Side-chain changes in a minibinder against ClpS

A tyrosine stood where an acidic loop of the target ran into a helix, its ring within reach of a binder. The target was bacterial ClpS, the adapter protein that delivers substrates to the ATP-dependent Clp protease.

The target's sequence was: MDDVDIRPRLLPPYHVVLLDDDEHTYDYVIEMLRKLFGYPYEQAYQMAVEVDTMGRAVVDTTTKERAELKRDQIHSYGRDGHVRSCAGSMSSVIEPAVTA

The starting design, a 94-residue minibinder, was: ESHKEVAEEILEIVKKLREREGINKMHEAGLIFAEIVVENVRNDDLDRDFLNRAEKETEMLIEEFSKMDDSLSKELAELSKKALDLVREIKASQ

Structure prediction before any mutation:
């Protein structure tokens, strides 16, 4: 009858979204993604390219609580030492994931 | 020569080019992806899915650098061609 409802209503997953700016190098973005999310070099590179070309990229999909933690980690990661004018961290938001 | 010797040649070119002035984000992408190819070759992380993605990425980088007229972009197009040849040779050997 309701096989699609076998599981209890679980908390919806959330996307962690990284937003582009002109104050952070590819090396910064890649290093941050590898450190905070553990991605291999190529995967972090692909995300950095997506942020640069599309203005935003989903860098993780997880529970709301973990997504909030990761957003906060991005916000506190610090300035890009490769860019003299850079004053701070990149921006991130979380948003509910729509299931496929 | 061997695939690893070619990878080391690519890395030396990358190190030299990173010292140039006027590096923009497109240049950075090309330099970084060349390093990714080198790292994968050095570590024997050469599965078919990676090689297919690397082939596509290096082809795109060559196309983008070919639209640019500055000397660094021209050198990066040549570097990317060297990386593409390496990727294709490795694919052919599998």
């Amino acid at each position: 009858m309701d096989d699609v409802d076998i599981r209890p209503r679980l908390l919806p997953p959330y996307h962690v979204v990284l937003l582009d700016d002109d104050e952070h190098t590819y090396d910064y973005v890649i290093e941050m993604l590898r450190k905070l999310f553990g991605y291999p070099y190529e995967q972090a590179y692909q995300m950095a390219v997506e942020v640069d070309t599309m203005g935003r990229a989903v860098v993780d999909t997880t529970t709301k609580e973990r997504a909030e933690l990761k957003r906060d980690q991005i916000h506190s990661y610090g300035r890009d030492g490769h860019v003299r004018s850079c004053a701070g961290s990149m921006s991130s938001v979380i948003e509910p994931a729509v299931t496929a | 020569e061997s695939h690893k010797e070619v990878a080391e040649e690519i890395l030396e070119i990358v190190k030299k080019l990173r010292e140039r002035e006027g590096i923009n984000k497109m240049h950075e992408a090309g330099l970084i992806f060349a390093e990714i190819v080198v790292e994968n070759v050095r570590n024997d992380d050469l599965d078919r899915d990676f090689l297919n993605r690397a082939e596509k990425e290096t082809e795109m980088l060559i196309e983008e650098f070919s639209k640019m007229d500055d000397s660094l972009s021209k050198e990066l197009a040549e570097l990317s061609k060297k990386a593409l040849d390496l990727v294709r040779e490795i694919k052919a050997s599998q």

That tyrosine was the target's Y26, and the site extended from it to Y41 and Y45, with the acidic D27, E42 and D52 around them. The binder laid its second helix across this surface, with further contacts from its first and third helices. All structures and binding outcomes here were computed, and none was measured. Each design made one change to the best sequence so far, which I'll call the parent sequence.

1. We begin with A29L, in the binder's second helix, where the alanine rested against the target's Y26. With A29L, predicted binding weakened sharply, and the parent sequence stayed as it was. The variant could not be placed reliably on the target, so there were no new contacts to inspect. Perhaps the interface, with the neighbouring residues it had at this point, could not settle around a larger side chain.

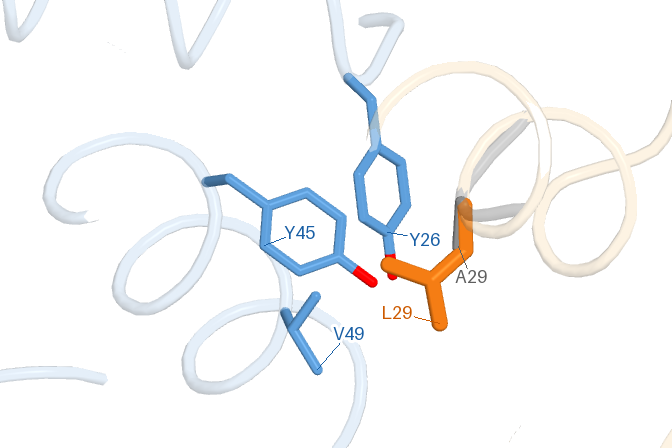
A29L overlaid on the parent's pose, with the old side chain in gray, the new one in orange, and the target's Y26, Y45 and V49 in blue. In every panel, a dashed line is a polar contact in that particular model; the text goes by what most predictions agree on, which may be fewer bonds.

2. Next came E28Q. The binder's glutamate lay against the target's Y26 and formed a hydrogen bond to its backbone. Within the binder, the E28Q change increased predicted affinity for the target, and this design became the parent sequence. Glutamine kept both contacts. Elsewhere, the binder's K25 lost a hydrogen bond to the backbone of the target's H24, and the binder's E35 came close to the like-charged D27 of the target. Neither shift looked helpful, so the likelier benefit was the removal of a negative charge beside an acidic stretch of ClpS, with almost no difference in shape.

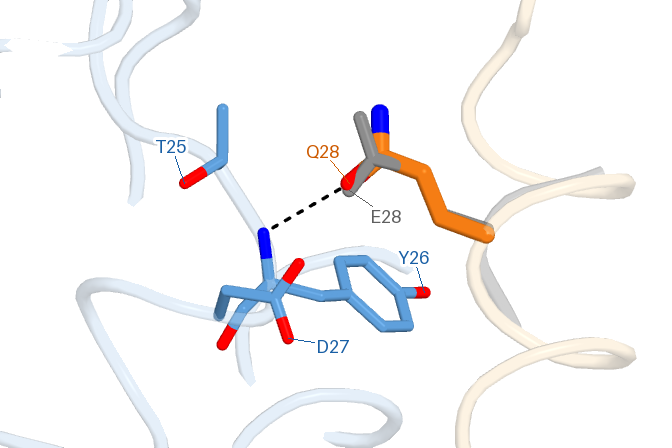
E28Q beside the target's T25, Y26 and D27.

3. Q28Y replaced that glutamine, which touched the target's Y26 and bonded to its backbone. One would have expected the Q28Y variant, from the prediction, to bind the target far more weakly than the parent sequence, so glutamine stayed. No dependable arrangement of the complex emerged. A bulky, rigid ring was probably hard to accommodate so near the target's main chain.

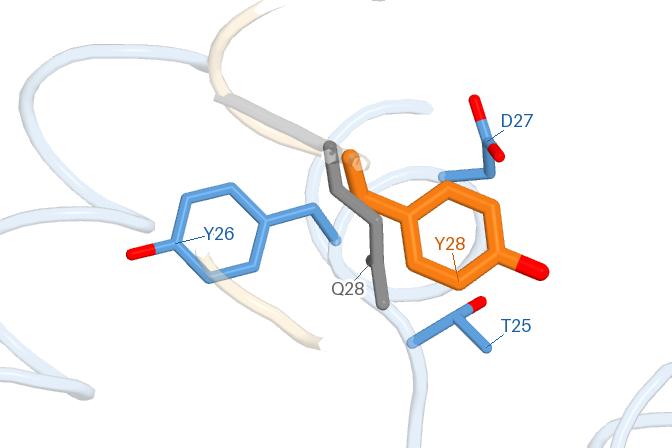
Q28Y with the target's T25, Y26 and D27.

4. K25I changed a binder lysine that leaned on the target's Y26 and formed a salt bridge with its D52. After K25I, the binder showed a large loss in computed affinity relative to the parent sequence, and the change was dropped. Its position on the target became uncertain. Lysine offers a flexible hydrocarbon stem to a ring and a positive tip to an acid, and the short, branched, uncharged isoleucine presumably could not do both jobs.

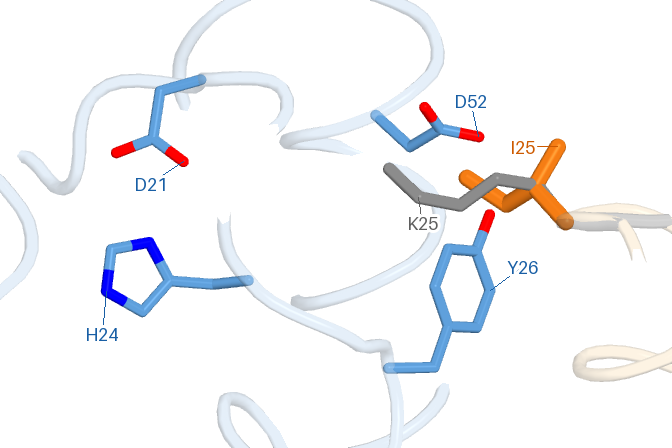
K25I overlaid on the parent's pose, among the target's D21, H24, Y26 and D52.

5. Farther along the helix came E35L. This binder glutamate was hydrogen-bonded to the target's Y41, while sitting near the negative charge of its D27. With E35L, modelled binding fell steeply, and the glutamate was retained. The prediction gave no trustworthy complex. Leucine's side chain cannot make a hydrogen bond, which suggested that the polar link to Y41 was worth more than any relief from charge repulsion.

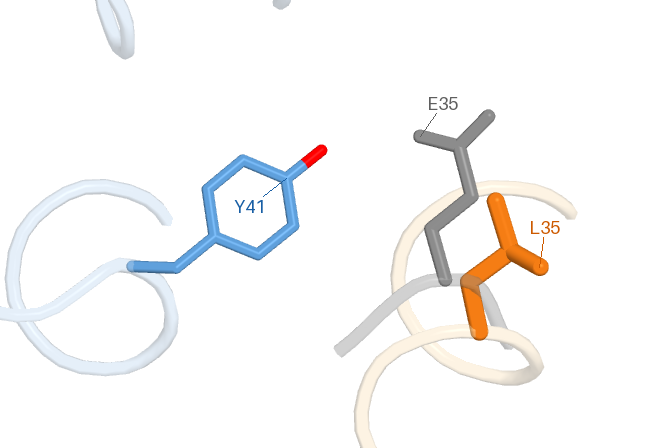
E35L next to the target's Y41.

6. E35Y exchanged the same glutamate, with its bond to the target's Y41, for an aromatic residue bearing a hydroxyl. This change within the binder greatly decreased its predicted affinity, leaving the parent sequence in place. Again the binding geometry was unresolved. Tyrosine can form hydrogen bonds, but it holds its hydroxyl at the end of a stiff ring, and it probably could not reproduce the placement or charge of the carboxylate.

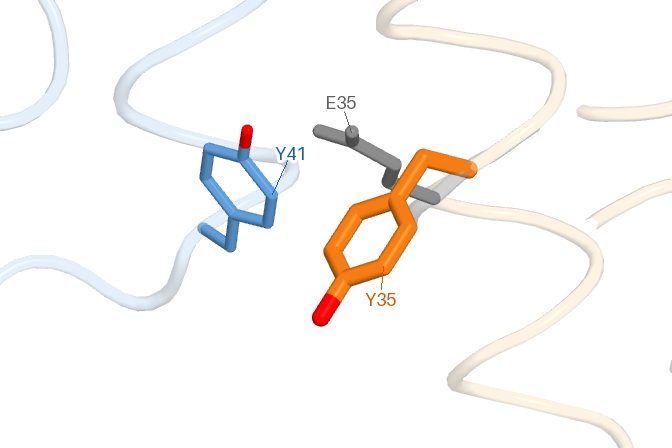
E35Y next to the target's Y41.

7. I32Y took us to the middle of the interface, where the binder's isoleucine nestled among the target's Y26, D27, I30, Y41 and Y45. The I32Y variant was expected to bind much more weakly than the parent sequence, and it was set aside. It found no well-defined seat on the target. A compact aliphatic side chain suited this largely hydrophobic hollow, and tyrosine was likely too long, and too polar at its tip.

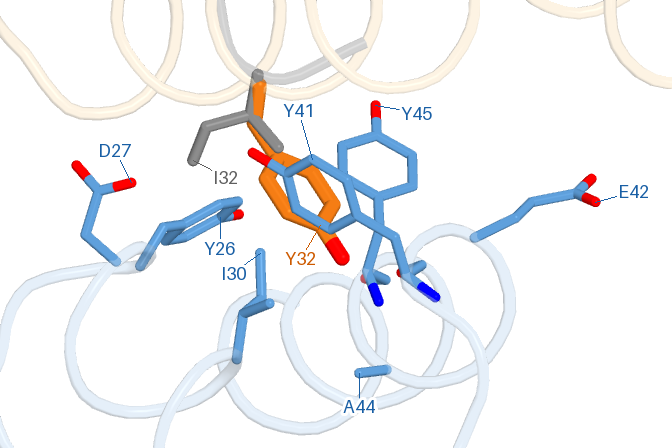
I32Y overlaid on the parent's pose, with target residues including Y26, I30, Y41 and Y45.

8. A29L was then made in the parent sequence carrying Q28, where the binder's alanine still touched the target's Y26. After A29L, the binder showed a gain in predicted affinity, and the change was carried forward alongside E28Q. Leucine kept the contact with Y26 and reached the target's Y45 as well, plausibly burying more hydrophobic surface between the rings. Recall that this same change had fared very badly in the first design. The only difference in sequence was glutamine for glutamate at position 28, so the value of the leucine depended on its neighbour, although the contacts did not reveal why.

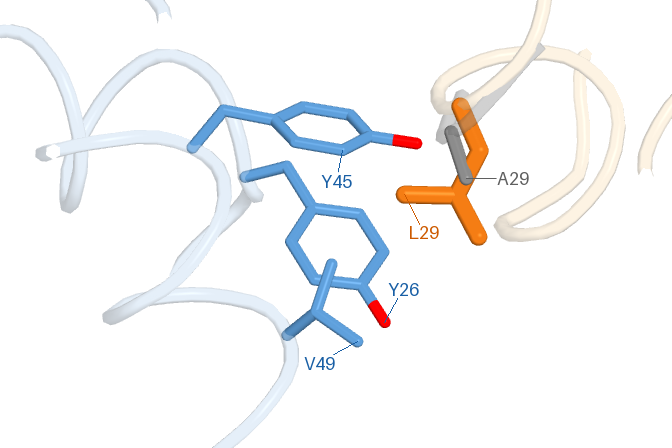
A29L with the target's Y26, Y45 and V49.

9. F33Y added a hydroxyl to a binder phenylalanine that lay against the target's Y45. With F33Y, predicted binding improved, and the parent sequence became E28Q/A29L/F33Y. The ring held its contact with Y45, and the new tyrosine also pressed against the target's E42 and hydrogen-bonded to it. The benefit probably came from giving that carboxylate a donor while preserving the existing aromatic packing.

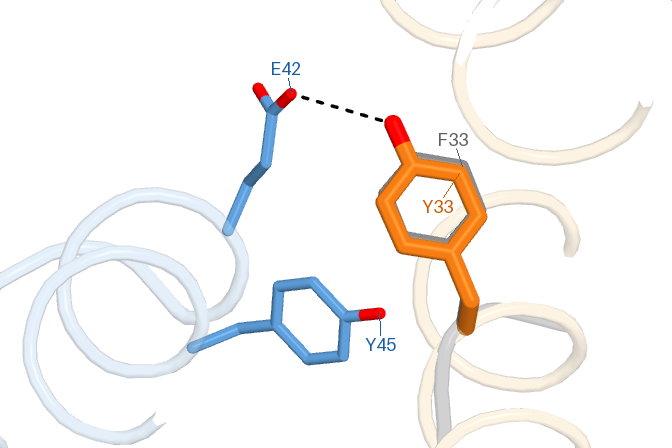
F33Y beside the target's E42 and Y45.

10. I36L swapped one isomer for another, at a binder position that touched the target's Y41, E42 and Y45. Within the binder, the I36L change greatly reduced computed affinity, so isoleucine stayed. Leucine met the same target residues, but the binder's Y33 lost its hydrogen bond to the target's E42, and the binder's E35 no longer rested against the target's Y41. Moving the branch point seemed to disturb the neighbours, though that may not explain the whole of so large a loss.

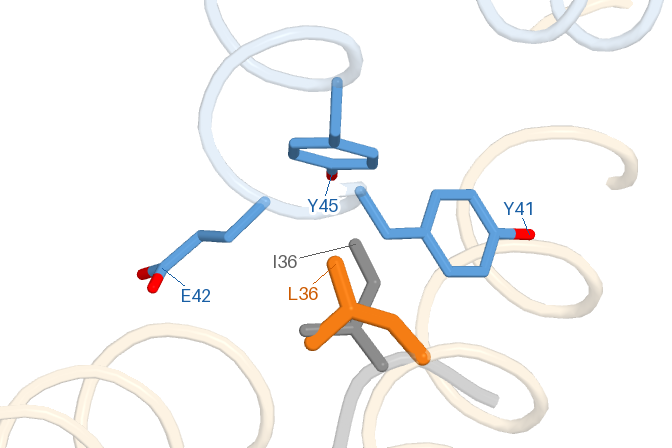
I36L among the target's Y41, E42 and Y45.

11. Q28L returned to the binder's glutamine, which by now lay against the target's T25 and Y26 and still bonded to the Y26 backbone. One would have expected the Q28L variant to bind about as tightly as the parent sequence, which was kept. Leucine only grazed the target's Y26 and D27, and the binder's I32 lost its contact with D27. The backbone hydrogen bond thus appeared dispensable, in keeping with the idea that glutamine's advantage over glutamate lay in being neutral.

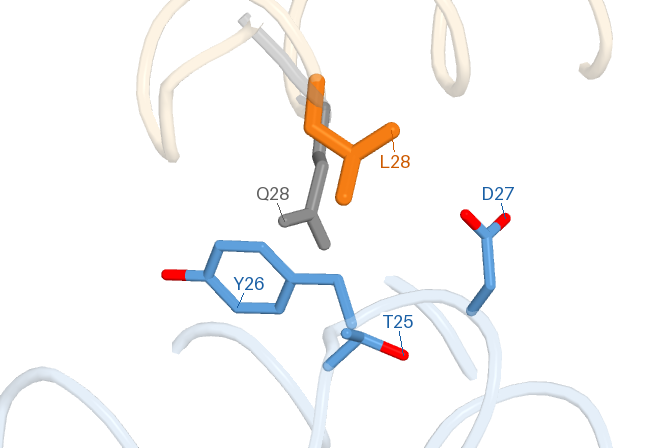
Q28L beside the target's T25, Y26 and D27.

12. G30A added a methyl group at a glycine in the binder's second helix that had no consistent contact with the target. After G30A, the binder showed a large drop in predicted affinity relative to the parent sequence, and glycine remained. No reliable complex was obtained, and the interface contacts offered no explanation. Alanine usually favors a helix, so one possibility was that the methyl crowded the binder's own fold.

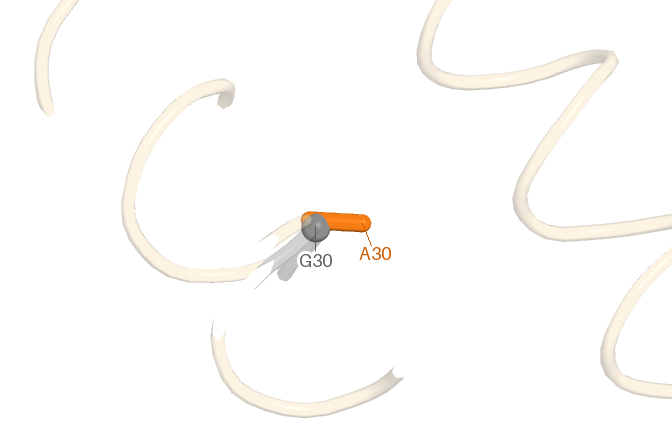
G30A overlaid on the parent's pose, with no target residue near enough to be drawn.

13. I32R put a positive charge in place of the binder isoleucine surrounded by the target's Y26, D27, I30, Y41 and Y45. With I32R, binding was predicted to weaken greatly, and the change was not kept. The binder's placement was too uncertain to read contacts from. Although D27 offered a possible partner, arginine would likely have had to bury a long, charged side chain among hydrophobic groups. Like tyrosine, it was both larger and more polar than the residue it replaced.

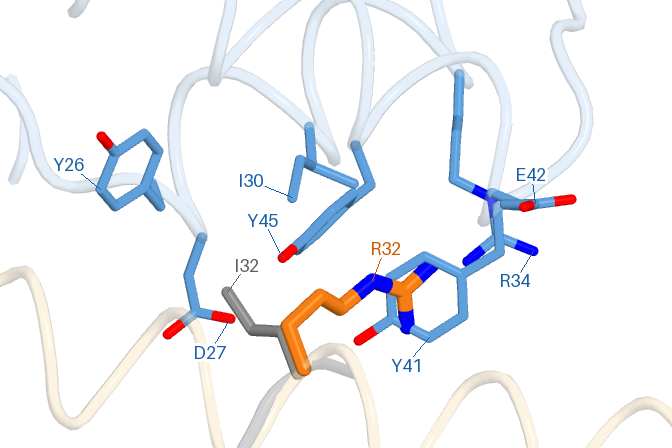
I32R overlaid on the parent's pose, with target residues including Y26, D27, I30, Y41 and Y45.

14. L29M changed the binder leucine that spanned the target's Y26 and Y45. This change left the binder's modelled affinity essentially unaltered, and leucine stayed in the parent sequence. Methionine touched both rings and extended to the target's V49. The added contact brought no clear benefit, perhaps because it was offset by the cost of ordering a more flexible side chain.

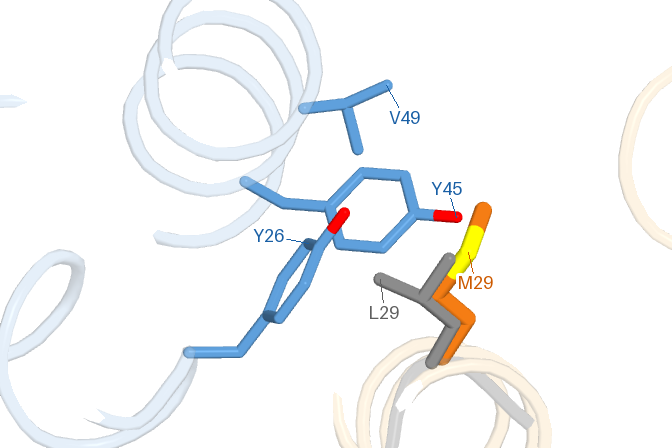
L29M with the target's Y26, Y45 and V49.

15. I36V shortened the binder isoleucine that sat against the target's Y41, E42 and Y45. Compared with the parent sequence, the I36V variant was expected to bind far more weakly, and it went no further. The prediction did not settle on a bound arrangement. Valine branches as isoleucine does but is a carbon smaller, so reach apparently mattered here as well as branching.

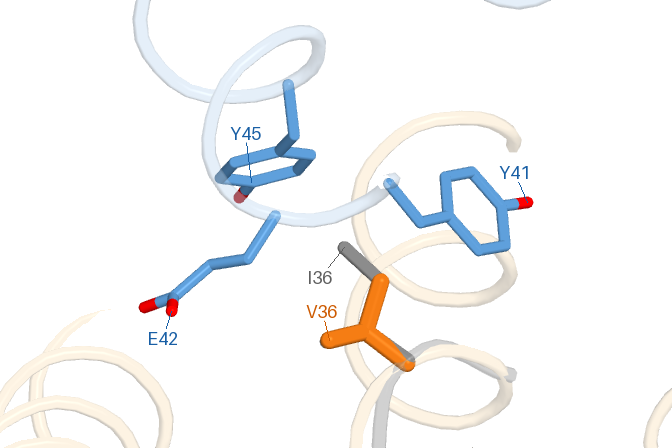
I36V overlaid on the parent's pose, beside the target's Y41, E42 and Y45.

16. I36Y put an aromatic ring in place of the same isoleucine, facing the target's Y41, E42 and Y45. After I36Y, the binder showed a large loss in computed affinity, and the parent sequence stood. There was no credible placement from which to read new contacts. The ring probably overfilled the space, and taken with leucine and valine, it pointed to a close match between this surface and the shape of isoleucine.

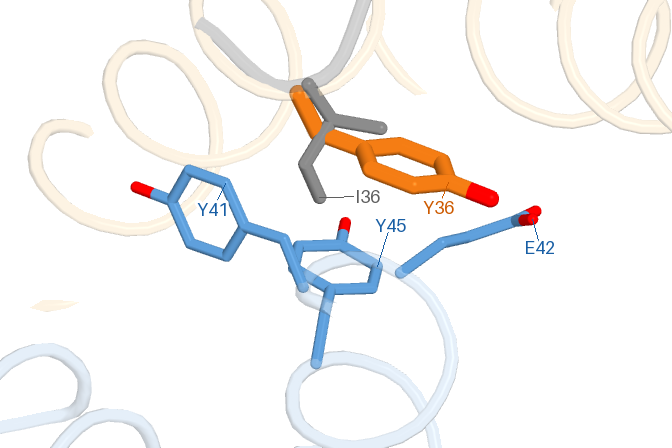
I36Y overlaid on the parent's pose, beside the target's Y41, E42 and Y45.

The best design overall was E28Q/A29L/F33Y, which had a confidently modelled interface and was predicted to bind far better than the start.

Its sequence was: ESHKEVAEEILEIVKKLREREGINKMHQLGLIYAEIVVENVRNDDLDRDFLNRAEKETEMLIEEFSKMDDSLSKELAELSKKALDLVREIKASQ

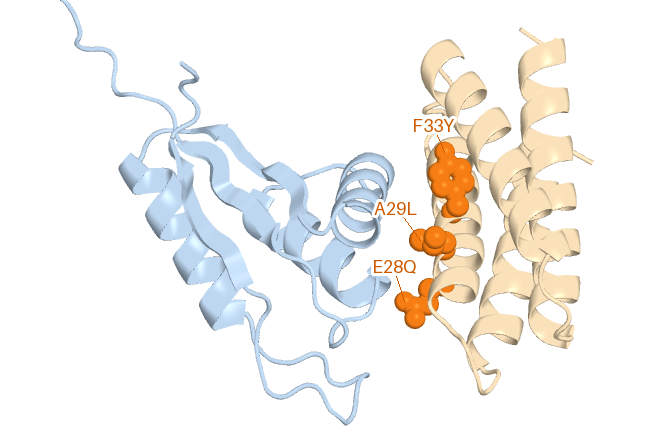
The whole final complex, with the target in pale blue, the binder in pale orange, and the side chains of E28Q/A29L/F33Y as orange spheres.

So what did ClpS want from a binder? The predictions favored a helix presenting closely fitted hydrophobic side chains to the target's Y26, Y41 and Y45. In the binder, that meant isoleucine at 32 and 36, and a neutral residue of moderate size, glutamine or leucine, at 28. With Q28 present, leucine or methionine suited position 29. Tyrosine was preferred at 33, where it could both meet the target's Y45 and bond to its E42.

Around that core, the predictions favored keeping the binder's K25 for the target's Y26 and D52, and its E35 for the target's Y41. The binder's R18, E39 and R53 formed salt bridges with the target's D27, R34 and E42, respectively, while its F50 and E57 met the target's E42 and Y45, though none of these binder positions was varied. The predictions argued against a negative charge at 28, especially beside L29, against tyrosine at 28, 32, 35 or 36, against arginine at 32, and against trading K25 or E35 for an aliphatic residue. Even the small steps from isoleucine to leucine or valine at 36, and from glycine to alanine at 30, carried a large predicted cost.